A minibinder against bacterial GlcNAc-PI de-N-acetylase

The target is a bacterial GlcNAc-PI de-N-acetylase, or possibly one domain of it. Its site is mostly helical, with a hydrophobic patch comprising Y161, V165, M180, I183, P184 and A187, accompanied by polar residues such as K155, K162, E177, N181 and D233.

Target sequence: MKCYMSVDYMSKKKHNLLVVSHPDDETIFFGGLLLSENKRNWSVVCVTDANADKQGAKRLSEFHQATKKLGVKNLYFFHLPDLYEERLDINKIQQKLAQIPKPEEVYTHGPLGEYGHPHHQDVSFAVHQYFQQNSNKKTPVYSVAYNCMAEKVVKLTPAQYKKKVVILSQIYFSETERFMNFIPATAIECFTKLKFKEVAALYSYLTSDDNTDKNQRHLGVLEKYKWFMPYLDSFKIRLKNRLF

Starting binder, 68 residues: QRYGLTPEQRREAFDMLERLGGILLYAPPESRREAAERVLQEYLREADSENLSEMFRRAFSKVQRLFF

Predicted starting complex, target first:
Amino acid sequence: MKCYMSVDYMSKKKHNLLVVSHPDDETIFFGGLLLSENKRNWSVVCVTDANADKQGAKRLSEFHQATKKLGVKNLYFFHLPDLYEERLDINKIQQKLAQIPKPEEVYTHGPLGEYGHPHHQDVSFAVHQYFQQNSNKKTPVYSVAYNCMAEKVVKLTPAQYKKKVVILSQIYFSETERFMNFIPATAIECFTKLKFKEVAALYSYLTSDDNTDKNQRHLGVLEKYKWFMPYLDSFKIRLKNRLF
Amino acid sequence: QRYGLTPEQRREAFDMLERLGGILLYAPPESRREAAERVLQEYLREADSENLSEMFRRAFSKVQRLFF
Repeated sequence: MKCYMSVDYMSKKKHNLLVVSHPDDETIFFGGLLLSENKRNWSVVCVTDANADKQGAKRLSEFHQATKKLGVKNLYFFHLPDLYEERLDINKIQQKLAQIPKPEEVYTHGPLGEYGHPHHQDVSFAVHQYFQQNSNKKTPVYSVAYNCMAEKVVKLTPAQYKKKVVILSQIYFSETERFMNFIPATAIECFTKLKFKEVAALYSYLTSDDNTDKNQRHLGVLEKYKWFMPYLDSFKIRLKNRLF
Repeated sequence: QRYGLTPEQRREAFDMLERLGGILLYAPPESRREAAERVLQEYLREADSENLSEMFRRAFSKVQRLFF
């Protein structure tokens, strides 16, 4: 019997995937990407419940509003606990990722967590590990790269940059002061693919208190990213060697 | 970080942030630093609170560290 519609129907919905930790990350680091590629079918994941300050429902509502203005068609909420200074459950993130249709491309946080945020580090590792292991054909994974490692550069138009600023200042109003001084630095959005061996080495270093020869080998990988690490005022990273 | 800005001060802050981003996007590379420094001094001169001045300096510092 020929099942005329089943195979074609299940395989036709192409999309790109963005995986972020908290409401506002999608606009701060990826707003220009989403606006510039507005003809693509975008799916965006918020991994945490955003409830660290007991305002999670409000922040997730703001995420809905912001992603709508950015032209995002599909939203996923993983509701992992947003607990200050507690690591996210990598396995739980990956169990949730398994429920999302295979994307053409994936975008996520940098492995160092932009300004050192441990949840950004956890999400970055979980995403990179998942798409390394669970694909017959590797799905490209892009991380935030600032202007030092870019394989893909999104230079925002004046209108796009203004729209990013408006979303951050009007929708995310309650959080604006926390990150507003960072906004001009995101006027150029840069992304790069990374080798999973390097991502894993960085995450091992970030989650270990051990100062061994193994951790010294990871320092070479850290040097690739050092220019934006030492210059981010809010950078919070546990480094055994104190490179900075 | 929270600066304690009034709604009017916040609007002035976003004006500065928009101009600073415009310099990064569209000023010639060899003049970006000088243009950004002029913008900083312009807004510092007119600032009516230390909290607003601190926000301006920190925004400039981020740009300087990443692009200059």

The binder meets this surface with its N-terminal loop and helices 1 and 3. All structures and outcomes are computed by a model, not measured. Each variant is made from, and compared with, the best design so far, called the template.

The first variant carries R2H in the N-terminal loop, where arginine hydrogen-bonds to the backbone of target S174 but lies near the like-charged R178. Predicted affinity is essentially unchanged, and the template stays. Histidine bonds to target E177 instead, perhaps an even exchange of polar contacts.

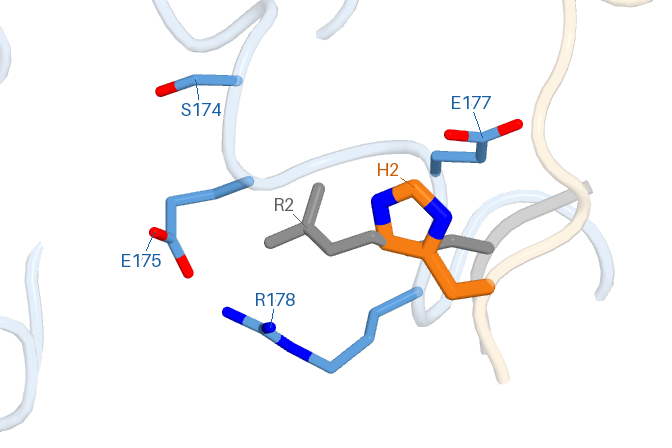
R2H beside target S174, E177 and R178, with the old side chain gray, the new one orange and target residues blue. These views use one predicted model apiece and draw its polar contacts as dashes; some don't hold up in repeat predictions, and the text doesn't count them.

In helix 1, A13F enlarges an alanine that only grazes target M180. The modelled interface deteriorates, and alanine is retained. The variant cannot be placed reliably on the target, possibly because the ring has too little room.

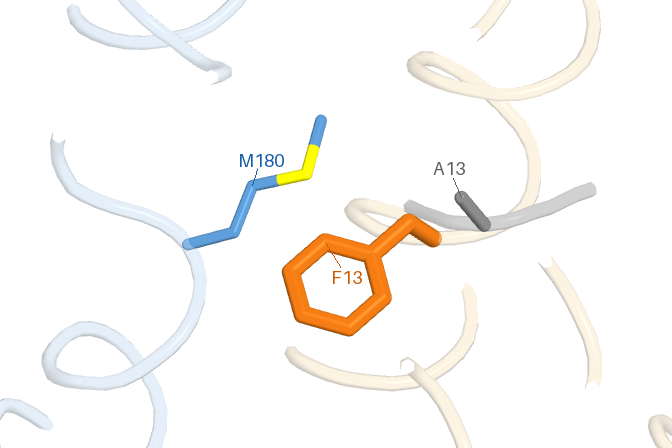
A13F next to target M180.

Y3K and L25D are made together. Loop residue Y3 rests on target M180 and hydrogen-bonds to N181, while L25 in helix 1 lies against target K155, Y161 and A187. Predicted affinity falls sharply, and both are dropped. No dependable pose emerges. Placing charges on two largely nonpolar contacts is probably costly, though the share of each is unknown.

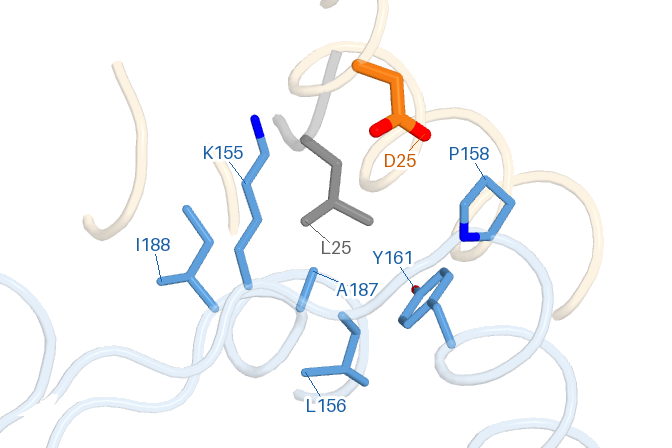
L25D laid onto the template's pose, near target K155, Y161 and A187.

G21Y adds a ring to helix 1 where glycine skims target Y161, P184 and A187. This variant is far inferior by the score and is discarded. Its binding mode is uncertain, but the helix probably approaches too closely here to admit tyrosine.

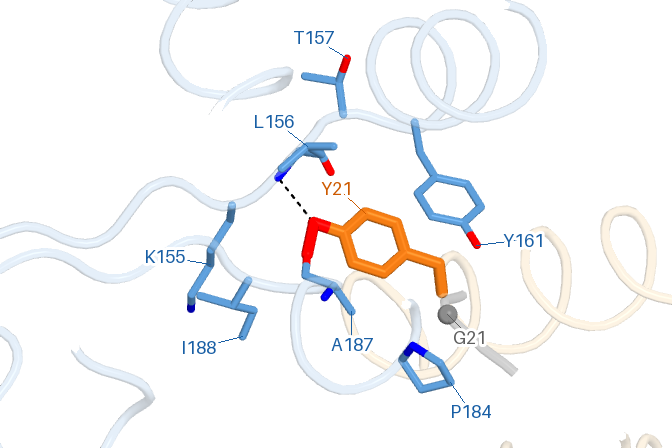
G21Y among target Y161, P184 and A187.

E18A removes a helix 1 carboxylate that lightly touches target Y161 and K162. Predicted affinity decreases, so glutamate stays. With no reliable pose to inspect, lost attraction to K162 is only a plausible explanation.

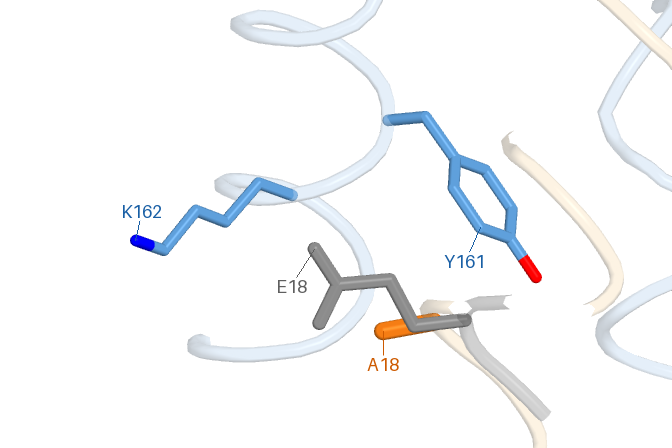
E18A beside target Y161 and K162.

E18K reverses the charge at that same marginal contact. The modelled interface deteriorates, and the template stands. The pose is again unresolved, although both results would fit a preference for negative charge near target K162.

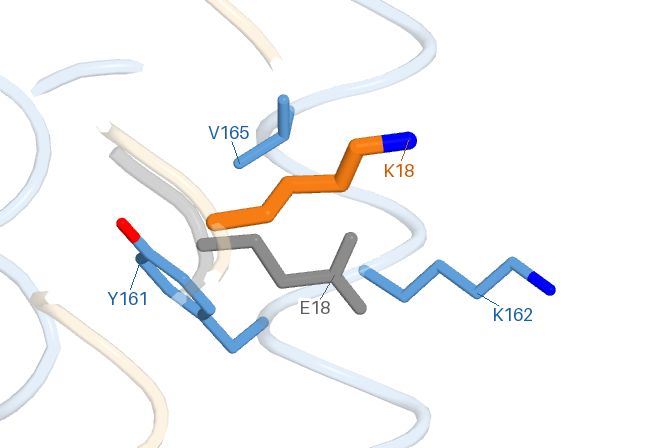
E18K near target Y161, K162 and V165.

Q1F alters the binder's first residue, whose backbone hydrogen-bonds to that of target R178. The variant is level with the template by the score and is not adopted. Phenylalanine merely brushes target E177 and R178, suggesting that this terminal side chain contributes little.

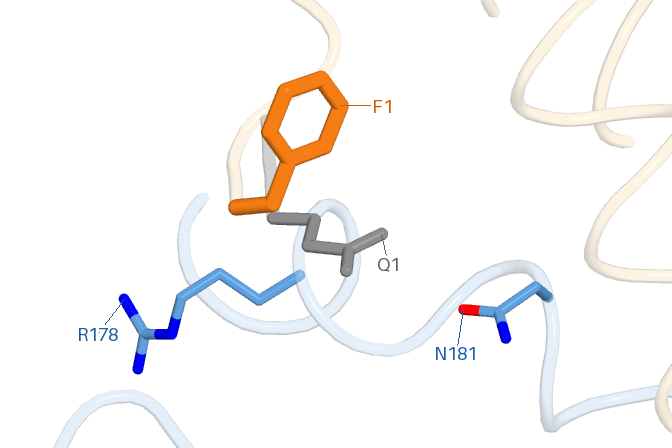
Q1F with target R178 and N181.

The next variant combines L17Q and E18D in helix 1. L17 contacts target M180 and P184 and bonds through its backbone to Y161, while E18 just reaches target Y161 and K162. Predicted affinity decreases steeply, and neither is kept. The complex cannot be modelled with confidence. A polar amide on the hydrophobic patch may be responsible, as may the shorter acid.

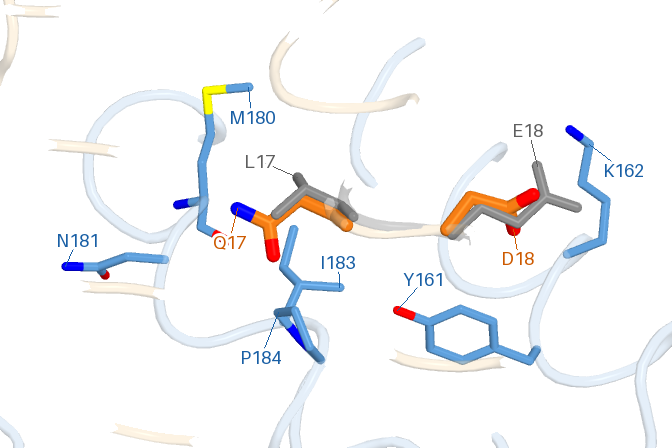
L17Q and E18D near target Y161, K162, M180 and P184.

L25V shortens the leucine lying against target K155, Y161 and A187. Predicted affinity holds steady, and leucine remains. Valine retains only the A187 contact, but binder E18 now meets target Y161 and binder Q1 meets target E177, which may compensate.

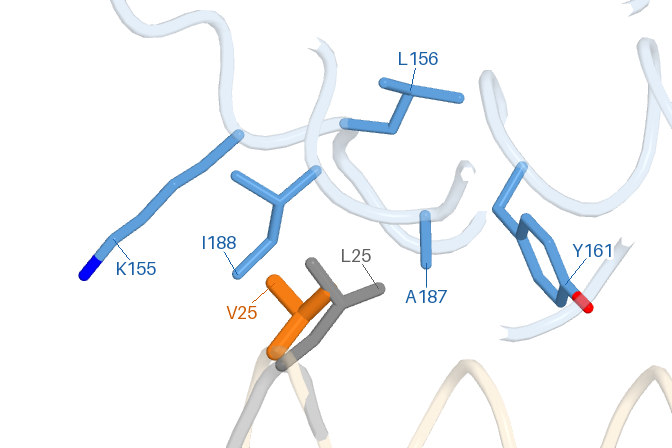
L25V beside target K155, Y161 and A187.

L17V puts a smaller, branched hydrophobe in place of the leucine on target M180 and P184. Predicted affinity rises, and this variant becomes the template. Valine preserves the backbone bond to target Y161 and nestles against I183 and P184, while binder A13 settles onto target M180. The reduced bulk may let helix 1 seat more snugly.

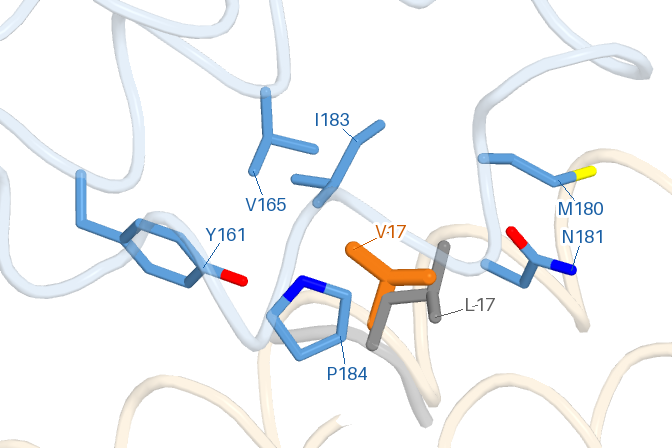
L17V among target Y161, M180, I183 and P184.

R10K changes a helix 1 arginine that, in this template, leans on target F173 and E177, bonding to the backbone of the former and forming a salt bridge with the latter. The score hardly moves, and arginine is retained. Lysine keeps the packing without either polar interaction, so those bonds may add little.

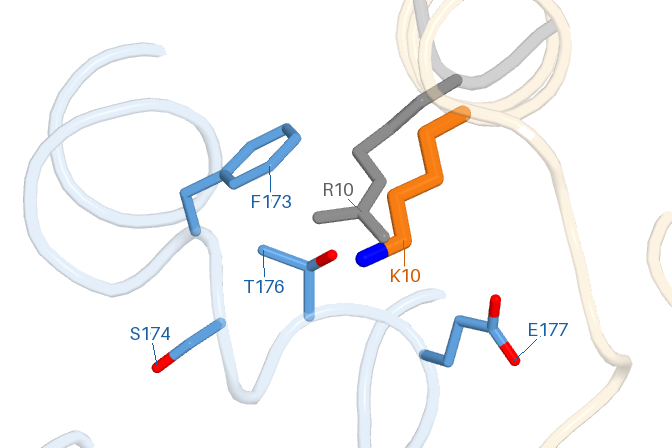
R10K beside target F173 and E177.

In helix 3, R58S replaces a long, charged side chain resting on target N181. Predicted affinity increases greatly, and the substitution joins L17V in the template. Serine still touches N181 and now hydrogen-bonds to it, although binder M55 loses contact with that residue. A short hydroxyl plausibly partners the amide without the cost of immobilizing a flexible arginine.

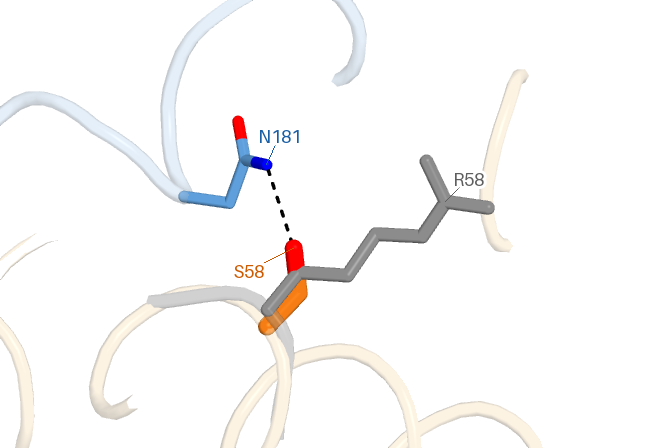
R58S next to target N181.

L25Y introduces an aromatic ring where leucine now contacts target K155, L156, Y161 and A187. The variant is inferior by the score and is set aside. Tyrosine additionally reaches target T157 and P158 and bonds to the backbones of L156 and A187, but binder Y3 and L5 lose target M180, and binder F14 loses target T176. The local gain seems to come at the expense of packing elsewhere.

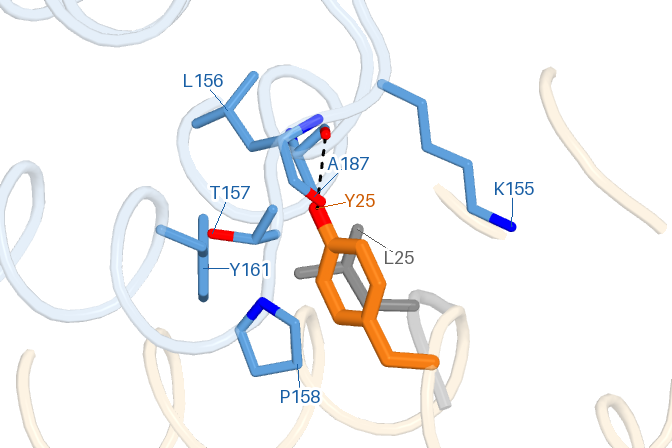
L25Y near target L156, P158, Y161 and A187, with the template binder laid onto the new pose.

E18D and L24A shorten two helix 1 residues in light contact with the target, the first at Y161, K162 and V165, the second at P184, A185 and I188. The modelled interface deteriorates severely, and the pair is rejected. Aspartate forms a salt bridge with target K162, yet alanine has no stable contact, and binder Y3 and L5 again leave target M180. That loss may outweigh the bridge, though neither substitution can be blamed alone.

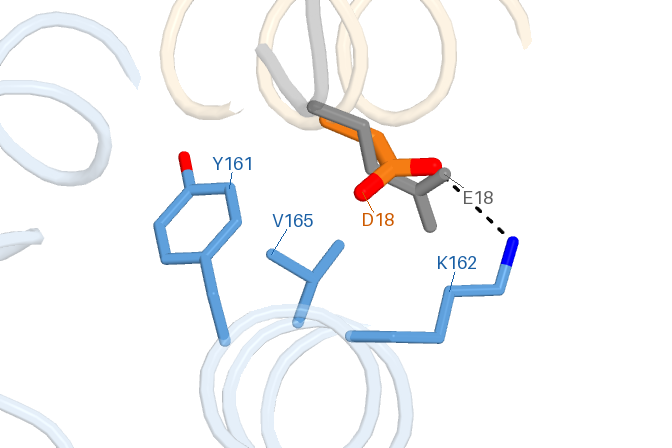
E18D with target Y161, K162 and V165.

L24I is paired with L66V. L24 skirts target P184, A185 and I188, while L66 in helix 3 contacts target Y146, A185 and P230 and bonds through its backbone to N147. The modelled interface improves, and both enter the template. Isoleucine remains peripheral, valine lies against target P230 and Y231, and binder Y26 gains a hydrogen bond to the backbone of target T157. A subtle reseating may explain the gain, which cannot be assigned to either substitution.

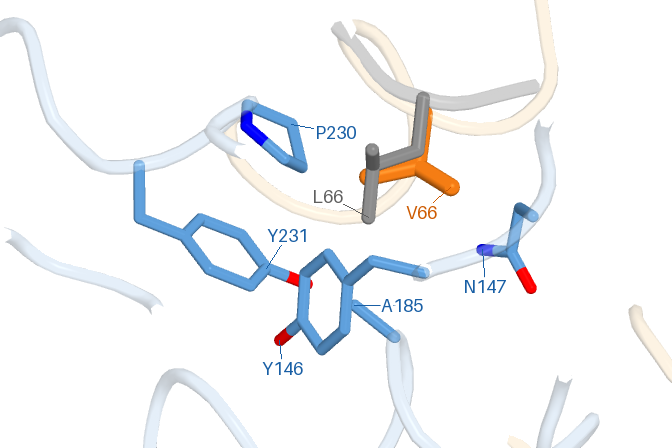
L66V among target Y146, N147, A185, P230 and Y231.

This last variant, carrying L17V, L24I, R58S and L66V, is the best overall. Its predicted affinity is far above that of the starting binder, and its interface is modelled with confidence.

Final sequence: QRYGLTPEQRREAFDMVERLGGIILYAPPESRREAAERVLQEYLREADSENLSEMFRSAFSKVQRVFF

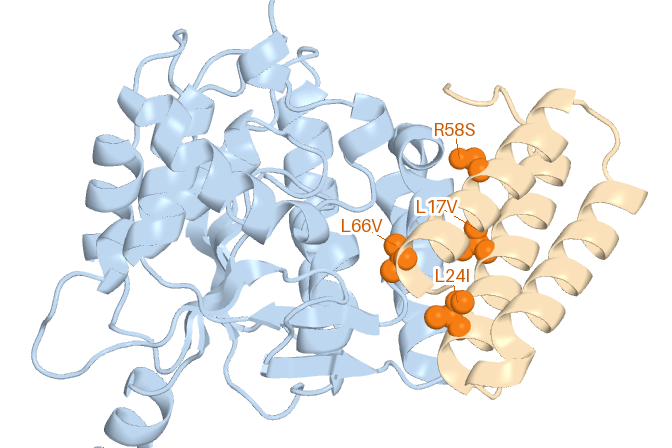
The final complex, with the target pale blue, the binder pale orange and the substituted side chains as orange spheres.

The predictions favor a binder that covers the target's hydrophobic patch with closely fitting nonpolar side chains. In helix 1, F14 spans target V165 to M180, a compact valine at 17 meets target I183 and P184, and leucine or valine serves at 25. Binder Y3 and L5 cover target M180 while the loop backbone bonds to target E177, and Y26 bonds to the backbone of target L156 and T157. In helix 3, serine is favored at 58 opposite target N181, with V63 and F67 supplying nonpolar contacts and valine at 66 favored alongside isoleucine at 24. Several of these roles, including those of F14 and Y26, rest on modelled contacts alone.

The predictions also favor keeping small residues at binder positions 13 and 21 and glutamate at 18, whereas positions 1, 2 and 10 tolerate the substitutions tried. They disfavor aromatic bulk at 13, 21 and 25 and, on the evidence of paired substitutions, polar or charged replacements for the hydrophobic contacts. They likewise count against changes that win new local bonds while pulling the N-terminal loop off target M180.